Target, a secreted protein or one domain of it: MGPALLSLAGVALGAGGSLFGQYLVSRASARQLEIQESAAHRAELKNVILKFLSIASQVEKAALTRPPNGGTAVDPVLDQLVDDLWLAQAGIDLAARSEPLRGAAYRYAARLAEAARGEIADASALRGPQVQSMDASYDDLWPGQRRAAGDSPAPS

Starting antibody Fv: VH: QVQLVQSGAEVKKPGASVKVSCKASGYTSTKGFVNWMRQAPGQGLEWMGWILLVDSTPKYADKFQGRVTFTLDTSISTAYMELSRLRSDDTAVYYCARAKGTSPQLDYWGQGTLVTVSS VL: DVVMTQSPLSLPVTLGQPASISCRSSQSLDDGNSPPWLHWYLQKPGQSPQLLIYKVSNRASGVPDRFSGSGSGTDFTLKISRVEAEDVGVYYCMQQEYPPFTFGQGTKLEIK

The predicted pose of the binder on its target:
Amino acid sequence: MGPALLSLAGVALGAGGSLFGQYLVSRASARQLEIQESAAHRAELKNVILKFLSIASQVEKAALTRPPNGGTAVDPVLDQLVDDLWLAQAGIDLAARSEPLRGAAYRYAARLAEAARGEIADASALRGPQVQSMDASYDDLWPGQRRAAGDSPAPS
Amino acid sequence: QVQLVQSGAEVKKPGASVKVSCKASGYTSTKGFVNWMRQAPGQGLEWMGWILLVDSTPKYADKFQGRVTFTLDTSISTAYMELSRLRSDDTAVYYCARAKGTSPQLDYWGQGTLVTVSS
Amino acid sequence: DVVMTQSPLSLPVTLGQPASISCRSSQSLDDGNSPPWLHWYLQKPGQSPQLLIYKVSNRASGVPDRFSGSGSGTDFTLKISRVEAEDVGVYYCMQQEYPPFTFGQGTKLEIK
Repeated sequence: MGPALLSLAGVALGAGGSLFGQYLVSRASARQLEIQESAAHRAELKNVILKFLSIASQVEKAALTRPPNGGTAVDPVLDQLVDDLWLAQAGIDLAARSEPLRGAAYRYAARLAEAARGEIADASALRGPQVQSMDASYDDLWPGQRRAAGDSPAPS
Repeated sequence: QVQLVQSGAEVKKPGASVKVSCKASGYTSTKGFVNWMRQAPGQGLEWMGWILLVDSTPKYADKFQGRVTFTLDTSISTAYMELSRLRSDDTAVYYCARAKGTSPQLDYWGQGTLVTVSS
Repeated sequence: DVVMTQSPLSLPVTLGQPASISCRSSQSLDDGNSPPWLHWYLQKPGQSPQLLIYKVSNRASGVPDRFSGSGSGTDFTLKISRVEAEDVGVYYCMQQEYPPFTFGQGTKLEIK
């Protein structure tokens, strides 16, 4: 086997190794970008969810402390809170990745609007929709992960 | 009392667009939702989506996403639905509807607008 | 999407007799805490739909007490205790629990 043939084999292996190395770096860079974009989306969605839950709490408090009268009394503060609630729910519709979160937020907003109309007697009627919204929020924030102690993803 | 008055019947050719108006009269409200439905001749009702009145944020049913646009002109209490790239199977009566308050329920319906798409 | 299936699709009834319309959803509408947003509409000939029953069993304002609604889960029923001539039209059930909102196919009520 002549020296020229061994030299050509060496160049071919070196060139192939370099191209393969560039390929691996390109794949790692694409993966890193996906991780960064997912974390940025999660941070935005978390803010939208927290705004929604804050307004939901305000609606519940205002609705459950008003006298029940079948919705015949106008309360401008409560009416404005319900508008803010639906706007915050629209923010979840836009930011969420999945239909389960969109649906859960819609149903929770709908039950809170019923409470604002005096159609729900006590806070226990709101706990199911609230829990469904929290569970769906976690699943959308951390797709493909299961909730467990110590496994919560770090916020960005 | 709330009345929803829609624009008159329209005849369109395939590929065109149509814009239906829905004006609230009697009682003016800038809160809540306007929902849009349609009903093909001899068929049932189909929900197309809504527009939130406080900021004009729309929600479209997936079937219409990309072809329909909901808009508002709050200065004249009027909502609009525009459907583009019309086909013959878009021939229908189009309805607007809204709730008494801020919920998405369909308490009040407009009279309907017949849109006919034919070559 | 939640599919709403009505039966019967055609309902001829003798004046003064009862009528019953069934509506079935493709998934439970019960969230465990409140009656679901399941509504019934009547579309009289040449008119737009009008709300009859909201949230399963609540009559809308001005609806006669001969109309009643019931049901839970996936099965809902509209009953008319004594059919009158003005009850002619197409009855739709509609769900607003899970967007997109969906209607049943309609039940055409006619006087025999």

The site was largely helical. The heavy chain covered a hydrophobic patch formed by target Trp86, Leu87 and Ala90, flanked by Asp83 and Asp93. The light chain faced a more charged stretch that included Arg107, Arg111, Glu114 and the loop residue Glu119, and both chains met at target Tyr106. Binder residues carry the prefix H: or L: for the heavy or light chain, target residues carry none, and numbering is sequential along each chain. All structures and binding outcomes were computed, and none was measured. Each mutant was built on the best design so far, called the template, and compared with it.

L:K55H replaced a CDR-L2 lysine that formed salt bridges with Glu114 and Glu119. Compared with the template, it produced far looser predicted binding. The mutant could not be placed reliably on the target. Histidine is shorter than lysine and mostly uncharged at neutral pH, so it probably lacked both the reach and the charge for these glutamates.

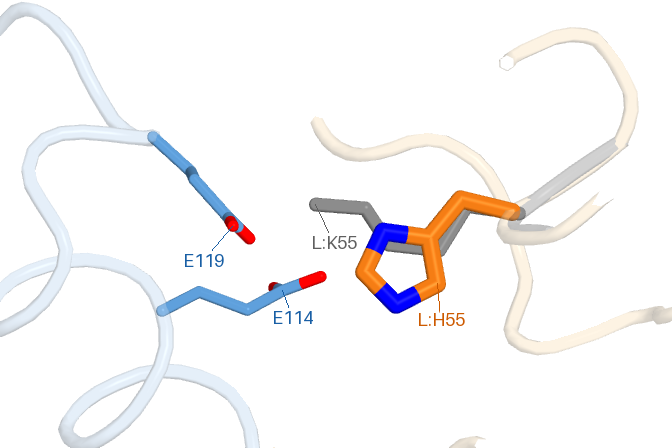
L:K55H laid onto the template's pose near Glu114 and Glu119, with the old side chain in gray, the new one in orange and target residues in blue. These views use one predicted model apiece and draw its polar contacts as dashes; the text counts only contacts that most of the models share.

L:P99Y put tyrosine in place of a CDR-L3 proline that rested against Tyr106. Owing to this replacement, the complex was predicted to weaken greatly. No dependable binding geometry emerged, which left the cause uncertain. The space may have been unable to accommodate tyrosine's full length or its polar hydroxyl.

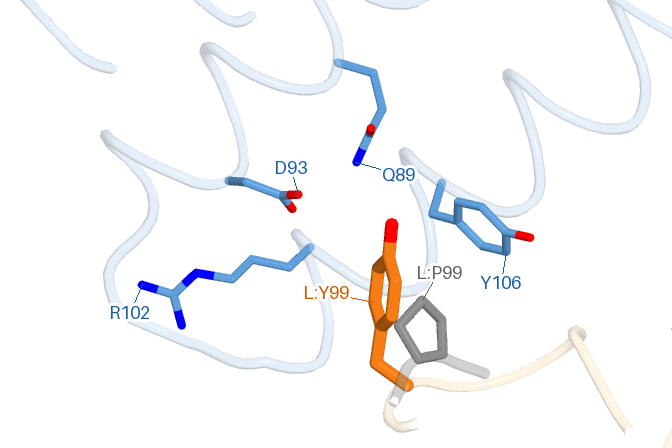
L:P99Y with target Gln89, Asp93, Arg102 and Tyr106.

H:P104G removed a CDR-H3 proline ring that lay against Trp86 and Tyr106. This mutant was predicted to bind about as tightly as the template and was not kept. Glycine made no consistent contact, and the backbone hydrogen bond between H:Thr102 and Trp86 disappeared. Neither that bond nor the proline's packing seemed to contribute much.

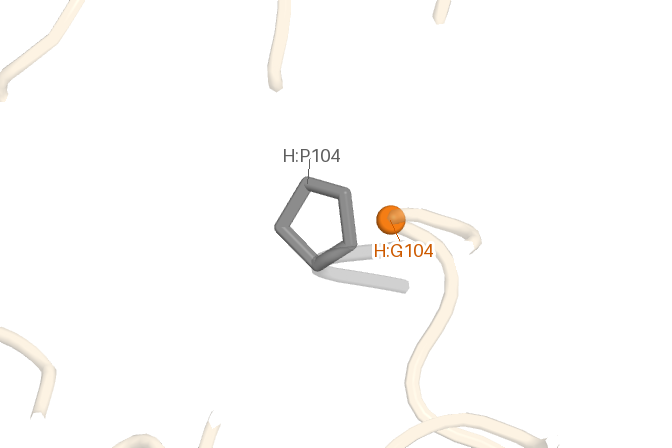
H:P104G, with the template laid onto the new pose and no target residue near enough to draw.

H:G32H added a side chain in CDR-H1, where glycine had only grazed Asp83. Against the template, modelled binding was equivalent, and glycine stayed. The histidine found no stable partner. Elsewhere, H:Ser103 gained a hydrogen bond to Glu119 and L:Trp37 met Arg111, while H:Leu52 left Leu87 and both H:Thr102 and H:Pro104 lost their interactions with Trp86. These shifts may have offset one another.

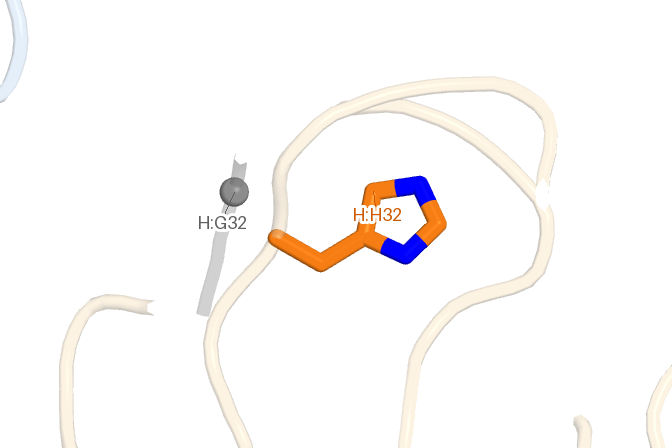
H:G32H, with no target residue close enough to show.

L:Y98M exchanged a CDR-L3 tyrosine that leaned on Arg107 for a flexible methionine. When it was introduced, predicted binding held steady, and the template was unchanged. Methionine only brushed Arg107. H:Thr102 traded its bond to Trp86 for packing against Val82, H:Leu52 lost Leu87, and H:Pro104 lost Trp86. An aromatic ring against Arg107 appeared to be dispensable.

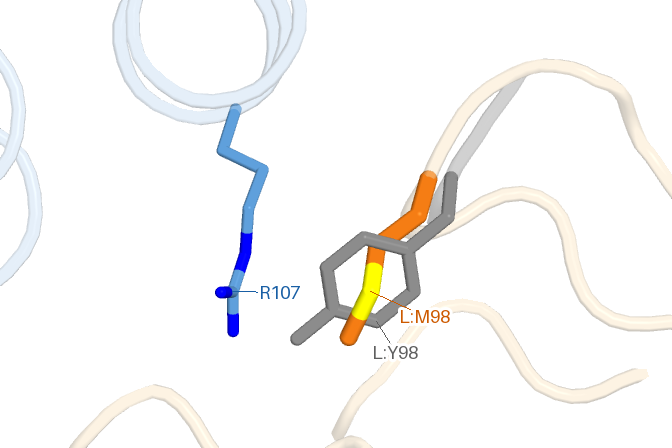
L:Y98M beside target Arg107.

H:L52V shortened a CDR-H2 leucine that sat against Trp86 and Leu87. Relative to the template, it gave far looser computed binding. The model offered no trustworthy arrangement of the complex. Valine is also hydrophobic, but it branches closer to the backbone and probably could not span the gap to this patch.

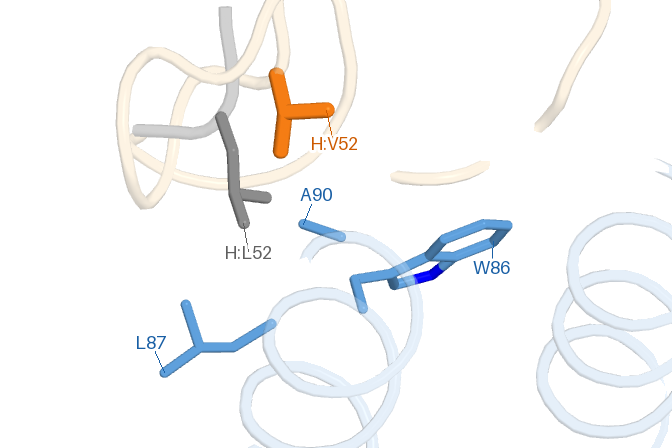
H:L52V with target Trp86, Leu87 and Ala90.

H:F33N replaced the CDR-H1 phenylalanine that packed against Trp86. As a result, the modelled complex weakened. Asparagine held no lasting contact, and packing was also lost between H:Leu52 and Leu87 and between H:Pro104 and Trp86. The backbone hydrogen bond of H:Thr102 moved from Trp86 to Arg117. A small polar amide was probably a poor substitute for a ring covering the tryptophan.

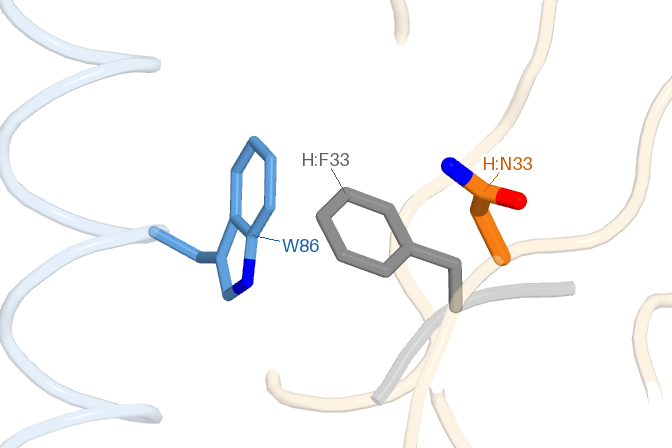
H:F33N beside target Trp86.

H:W50N took away the CDR-H2 tryptophan that contacted Tyr106. This mutant was expected to bind far less tightly than the template. Its position on the target was too uncertain for contacts to be read. Losing the broad indole plausibly left a gap beside Tyr106, where the two antibody chains converged.

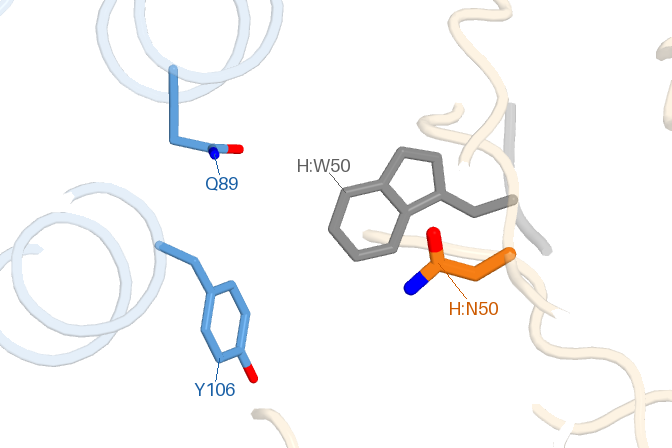
H:W50N with target Gln89 and Tyr106.

H:V54L lengthened a CDR-H2 valine that scarcely reached Leu87. Set against the template, predicted binding was stronger, and the mutant became the new template. Leucine packed against both Asp83 and Leu87, suggesting that its extra length filled space at the edge of the hydrophobic patch. H:Thr102 also gained a hydrogen bond to Arg117, and L:Trp37 reached Arg111. In exchange, H:Lys31 stopped packing against Asp83, and H:Thr102 and H:Pro104 gave up their interactions with Trp86.

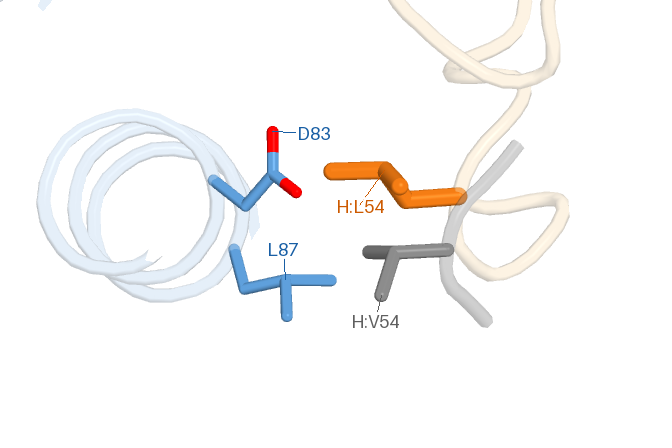
H:V54L with target Asp83 and Leu87.

L:P99F substituted phenylalanine for the proline beside Tyr106. Owing to this replacement, the complex was predicted to strengthen, and it was carried forward with H:V54L. The ring kept the Tyr106 contact and extended to Glu99 and Gly103. Backbone hydrogen bonds appeared between L:Asp31 and Gln132 and between L:Glu97 and Arg107, the latter in place of packing. L:Lys55 lost its salt bridge to Glu119 and came near the like charge of Arg111.

A glycine in a helix leaves a shallow hollow, which the phenyl ring probably covered at Gly103. Tyrosine differs only by a hydroxyl, so its much poorer result suggested that this group was unwelcome, although the two rings were tried on different templates.

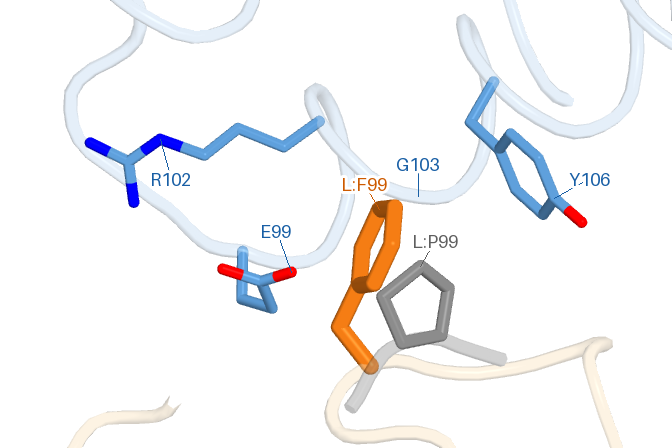
L:P99F with target Glu99, Arg102, Gly103 and Tyr106.

L:K55R altered the lysine that now packed against Glu114 and formed a salt bridge with it, close to Arg111. When arginine was introduced, computed binding declined. It nevertheless kept the Glu114 interactions and added a salt bridge to Glu119, while L:Asp31 lost its bond to Gln132. The contacts did not readily explain the decline. The bulkier charged group may have fitted less comfortably beside Arg111.

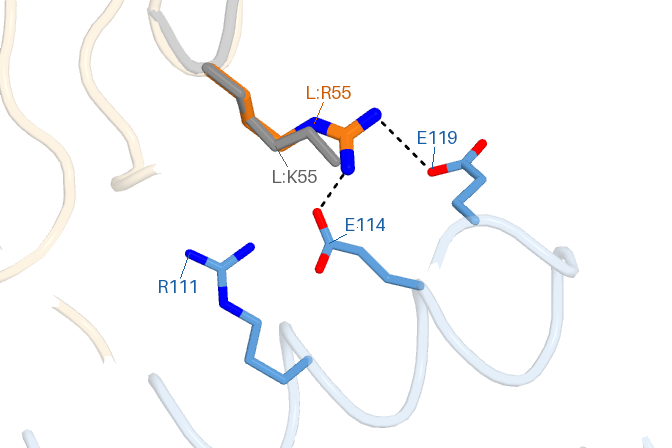
L:K55R with target Arg111, Glu114 and Glu119.

L:D31G removed a CDR-L1 aspartate that had a salt bridge to Arg111 and a backbone hydrogen bond to Gln132. Compared with the template, it produced equivalent predicted binding and was not adopted. Glycine retained only a glancing contact with Arg111, and L:Glu97 resumed packing against Arg107. Surface salt bridges compete with water, which may be why this one appeared to be worth little.

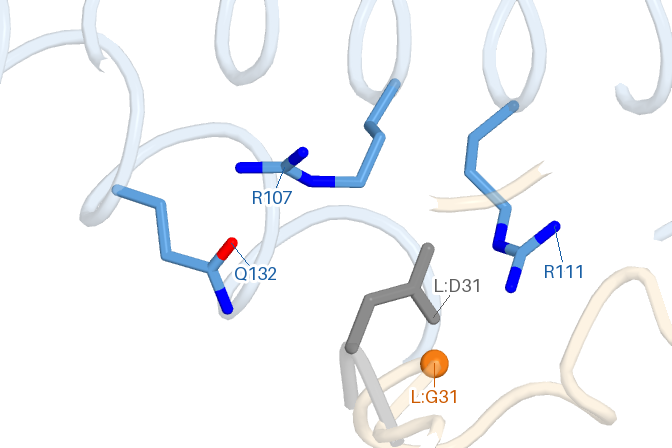
L:D31G with target Arg107, Arg111 and Gln132.

L:P35E placed an acid in CDR-L1, where proline made a backbone hydrogen bond to Arg111. With this replacement, the modelled complex stayed about as stable as before, and the template kept its proline. Glutamate preserved the backbone bond without forming a salt bridge, and packing against Arg111 passed from L:Ser34 to L:Asn33. The side chain probably mattered little because the contact ran through the main chain.

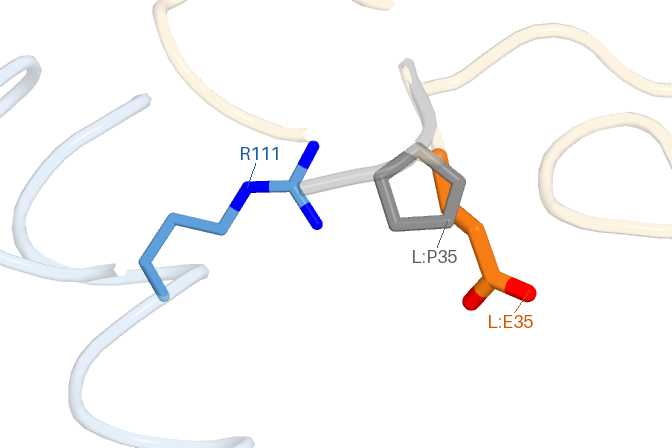
L:P35E beside target Arg111.

L:F99S put serine in place of the ring that spanned Glu99, Gly103 and Tyr106. This mutant was predicted to bind far less tightly than the template. Serine touched only Glu99. H:Leu52 also lost Leu87 and L:Asp31 lost Gln132, though L:Glu97 regained packing against Arg107. Taken with proline, tyrosine and phenylalanine, the result suggested that this position needed a nonpolar surface against Tyr106, ideally reaching Gly103.

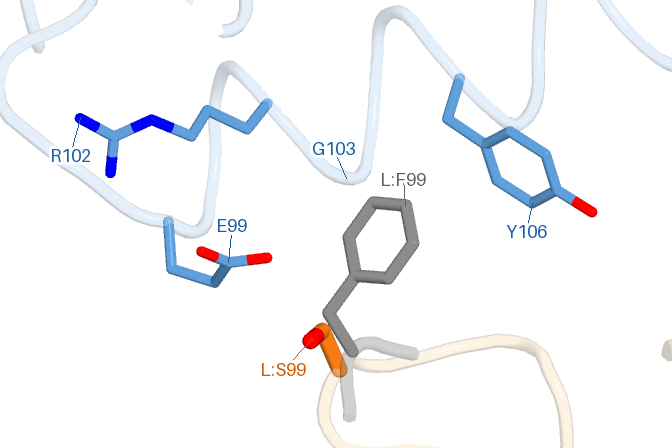
L:F99S with target Glu99, Arg102, Gly103 and Tyr106.

L:K55Y swapped the lysine paired with Glu114 for tyrosine. Against the template, expected binding was far weaker. No reliable pose was found. As with histidine, a neutral ring presumably could not replace a positive charge facing the glutamates, and the arginine result implied that lysine's slender shape mattered too.

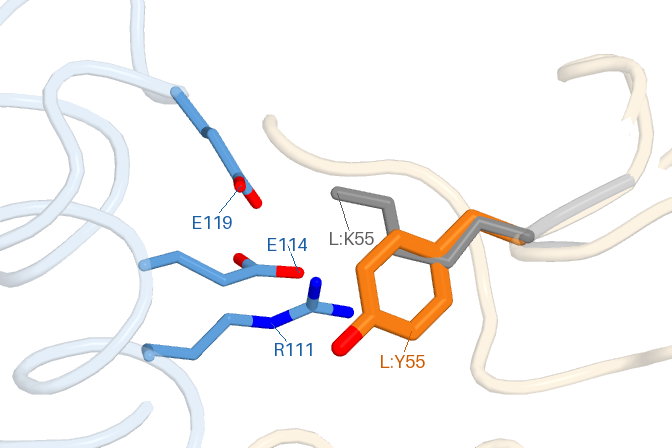
L:K55Y laid onto the template's pose, with target Arg111, Glu114 and Glu119.

L:E97V replaced a CDR-L3 glutamate that made a salt bridge to Arg111 and a backbone hydrogen bond to Arg107. When valine was introduced, predicted binding improved, and the replacement was kept. The backbone bond survived and the salt bridge was lost. L:Lys55 recovered its salt bridge to Glu119, while L:Asp31 lost its bond to Gln132. Valine made no new contact of its own, so the benefit may have been indirect, coming from the better-placed lysine or from no longer having to strip water from a glutamate.

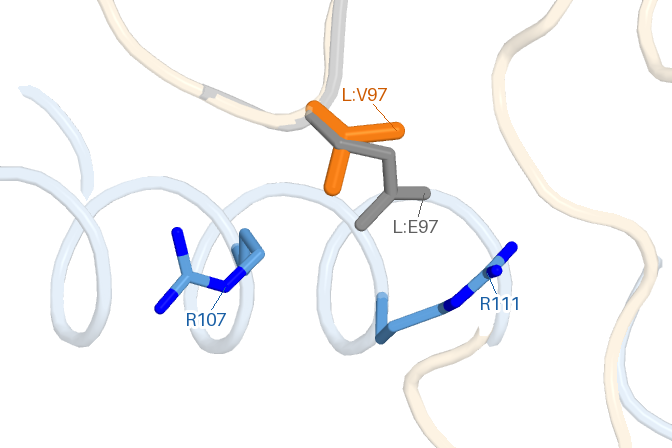
L:E97V with target Arg107 and Arg111.

The best design overall was H:V54L/L:E97V/L:P99F. Its interface was modelled with confidence, and its predicted binding was far better than that of the starting Fv.

Final sequence: VH: QVQLVQSGAEVKKPGASVKVSCKASGYTSTKGFVNWMRQAPGQGLEWMGWILLLDSTPKYADKFQGRVTFTLDTSISTAYMELSRLRSDDTAVYYCARAKGTSPQLDYWGQGTLVTVSS VL: DVVMTQSPLSLPVTLGQPASISCRSSQSLDDGNSPPWLHWYLQKPGQSPQLLIYKVSNRASGVPDRFSGSGSGTDFTLKISRVEAEDVGVYYCMQQVYFPFTFGQGTKLEIK

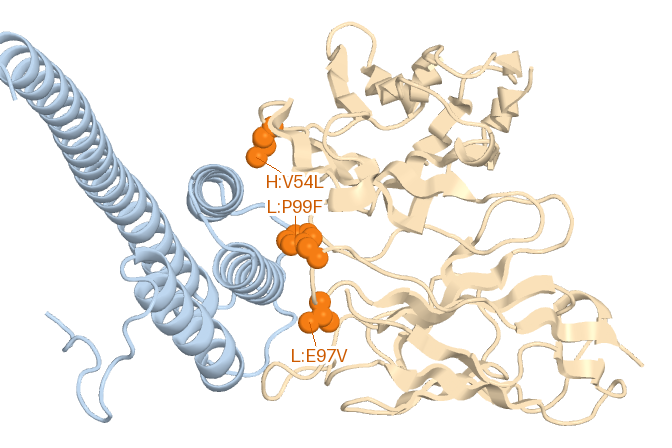
The whole final complex, with the target in pale blue, the binder in pale orange and the H:V54L/L:E97V/L:P99F side chains as orange spheres.

The predictions favored close nonpolar coverage of the target's helices. Around Trp86 and Leu87, that meant an aromatic ring at H:33 and the reach of leucine at both H:52 and H:54. Around Tyr106, it meant tryptophan at H:50 and phenylalanine at L:99, extending over Gly103. Among the charges tested, the one that mattered most was L:Lys55, facing Glu114 and Glu119. Acids aimed at Arg111 offered little: valine was preferred at L:97, glutamate added nothing at L:35, and L:Asp31 could be removed, although that was tested only while L:Glu97 remained. H:32, H:104 and L:98 each tolerated the replacement tried. The models argued against shrinking the hydrophobic side chains at H:33, H:50 and H:52, placing serine or tyrosine at L:99, and exchanging L:Lys55, even for arginine.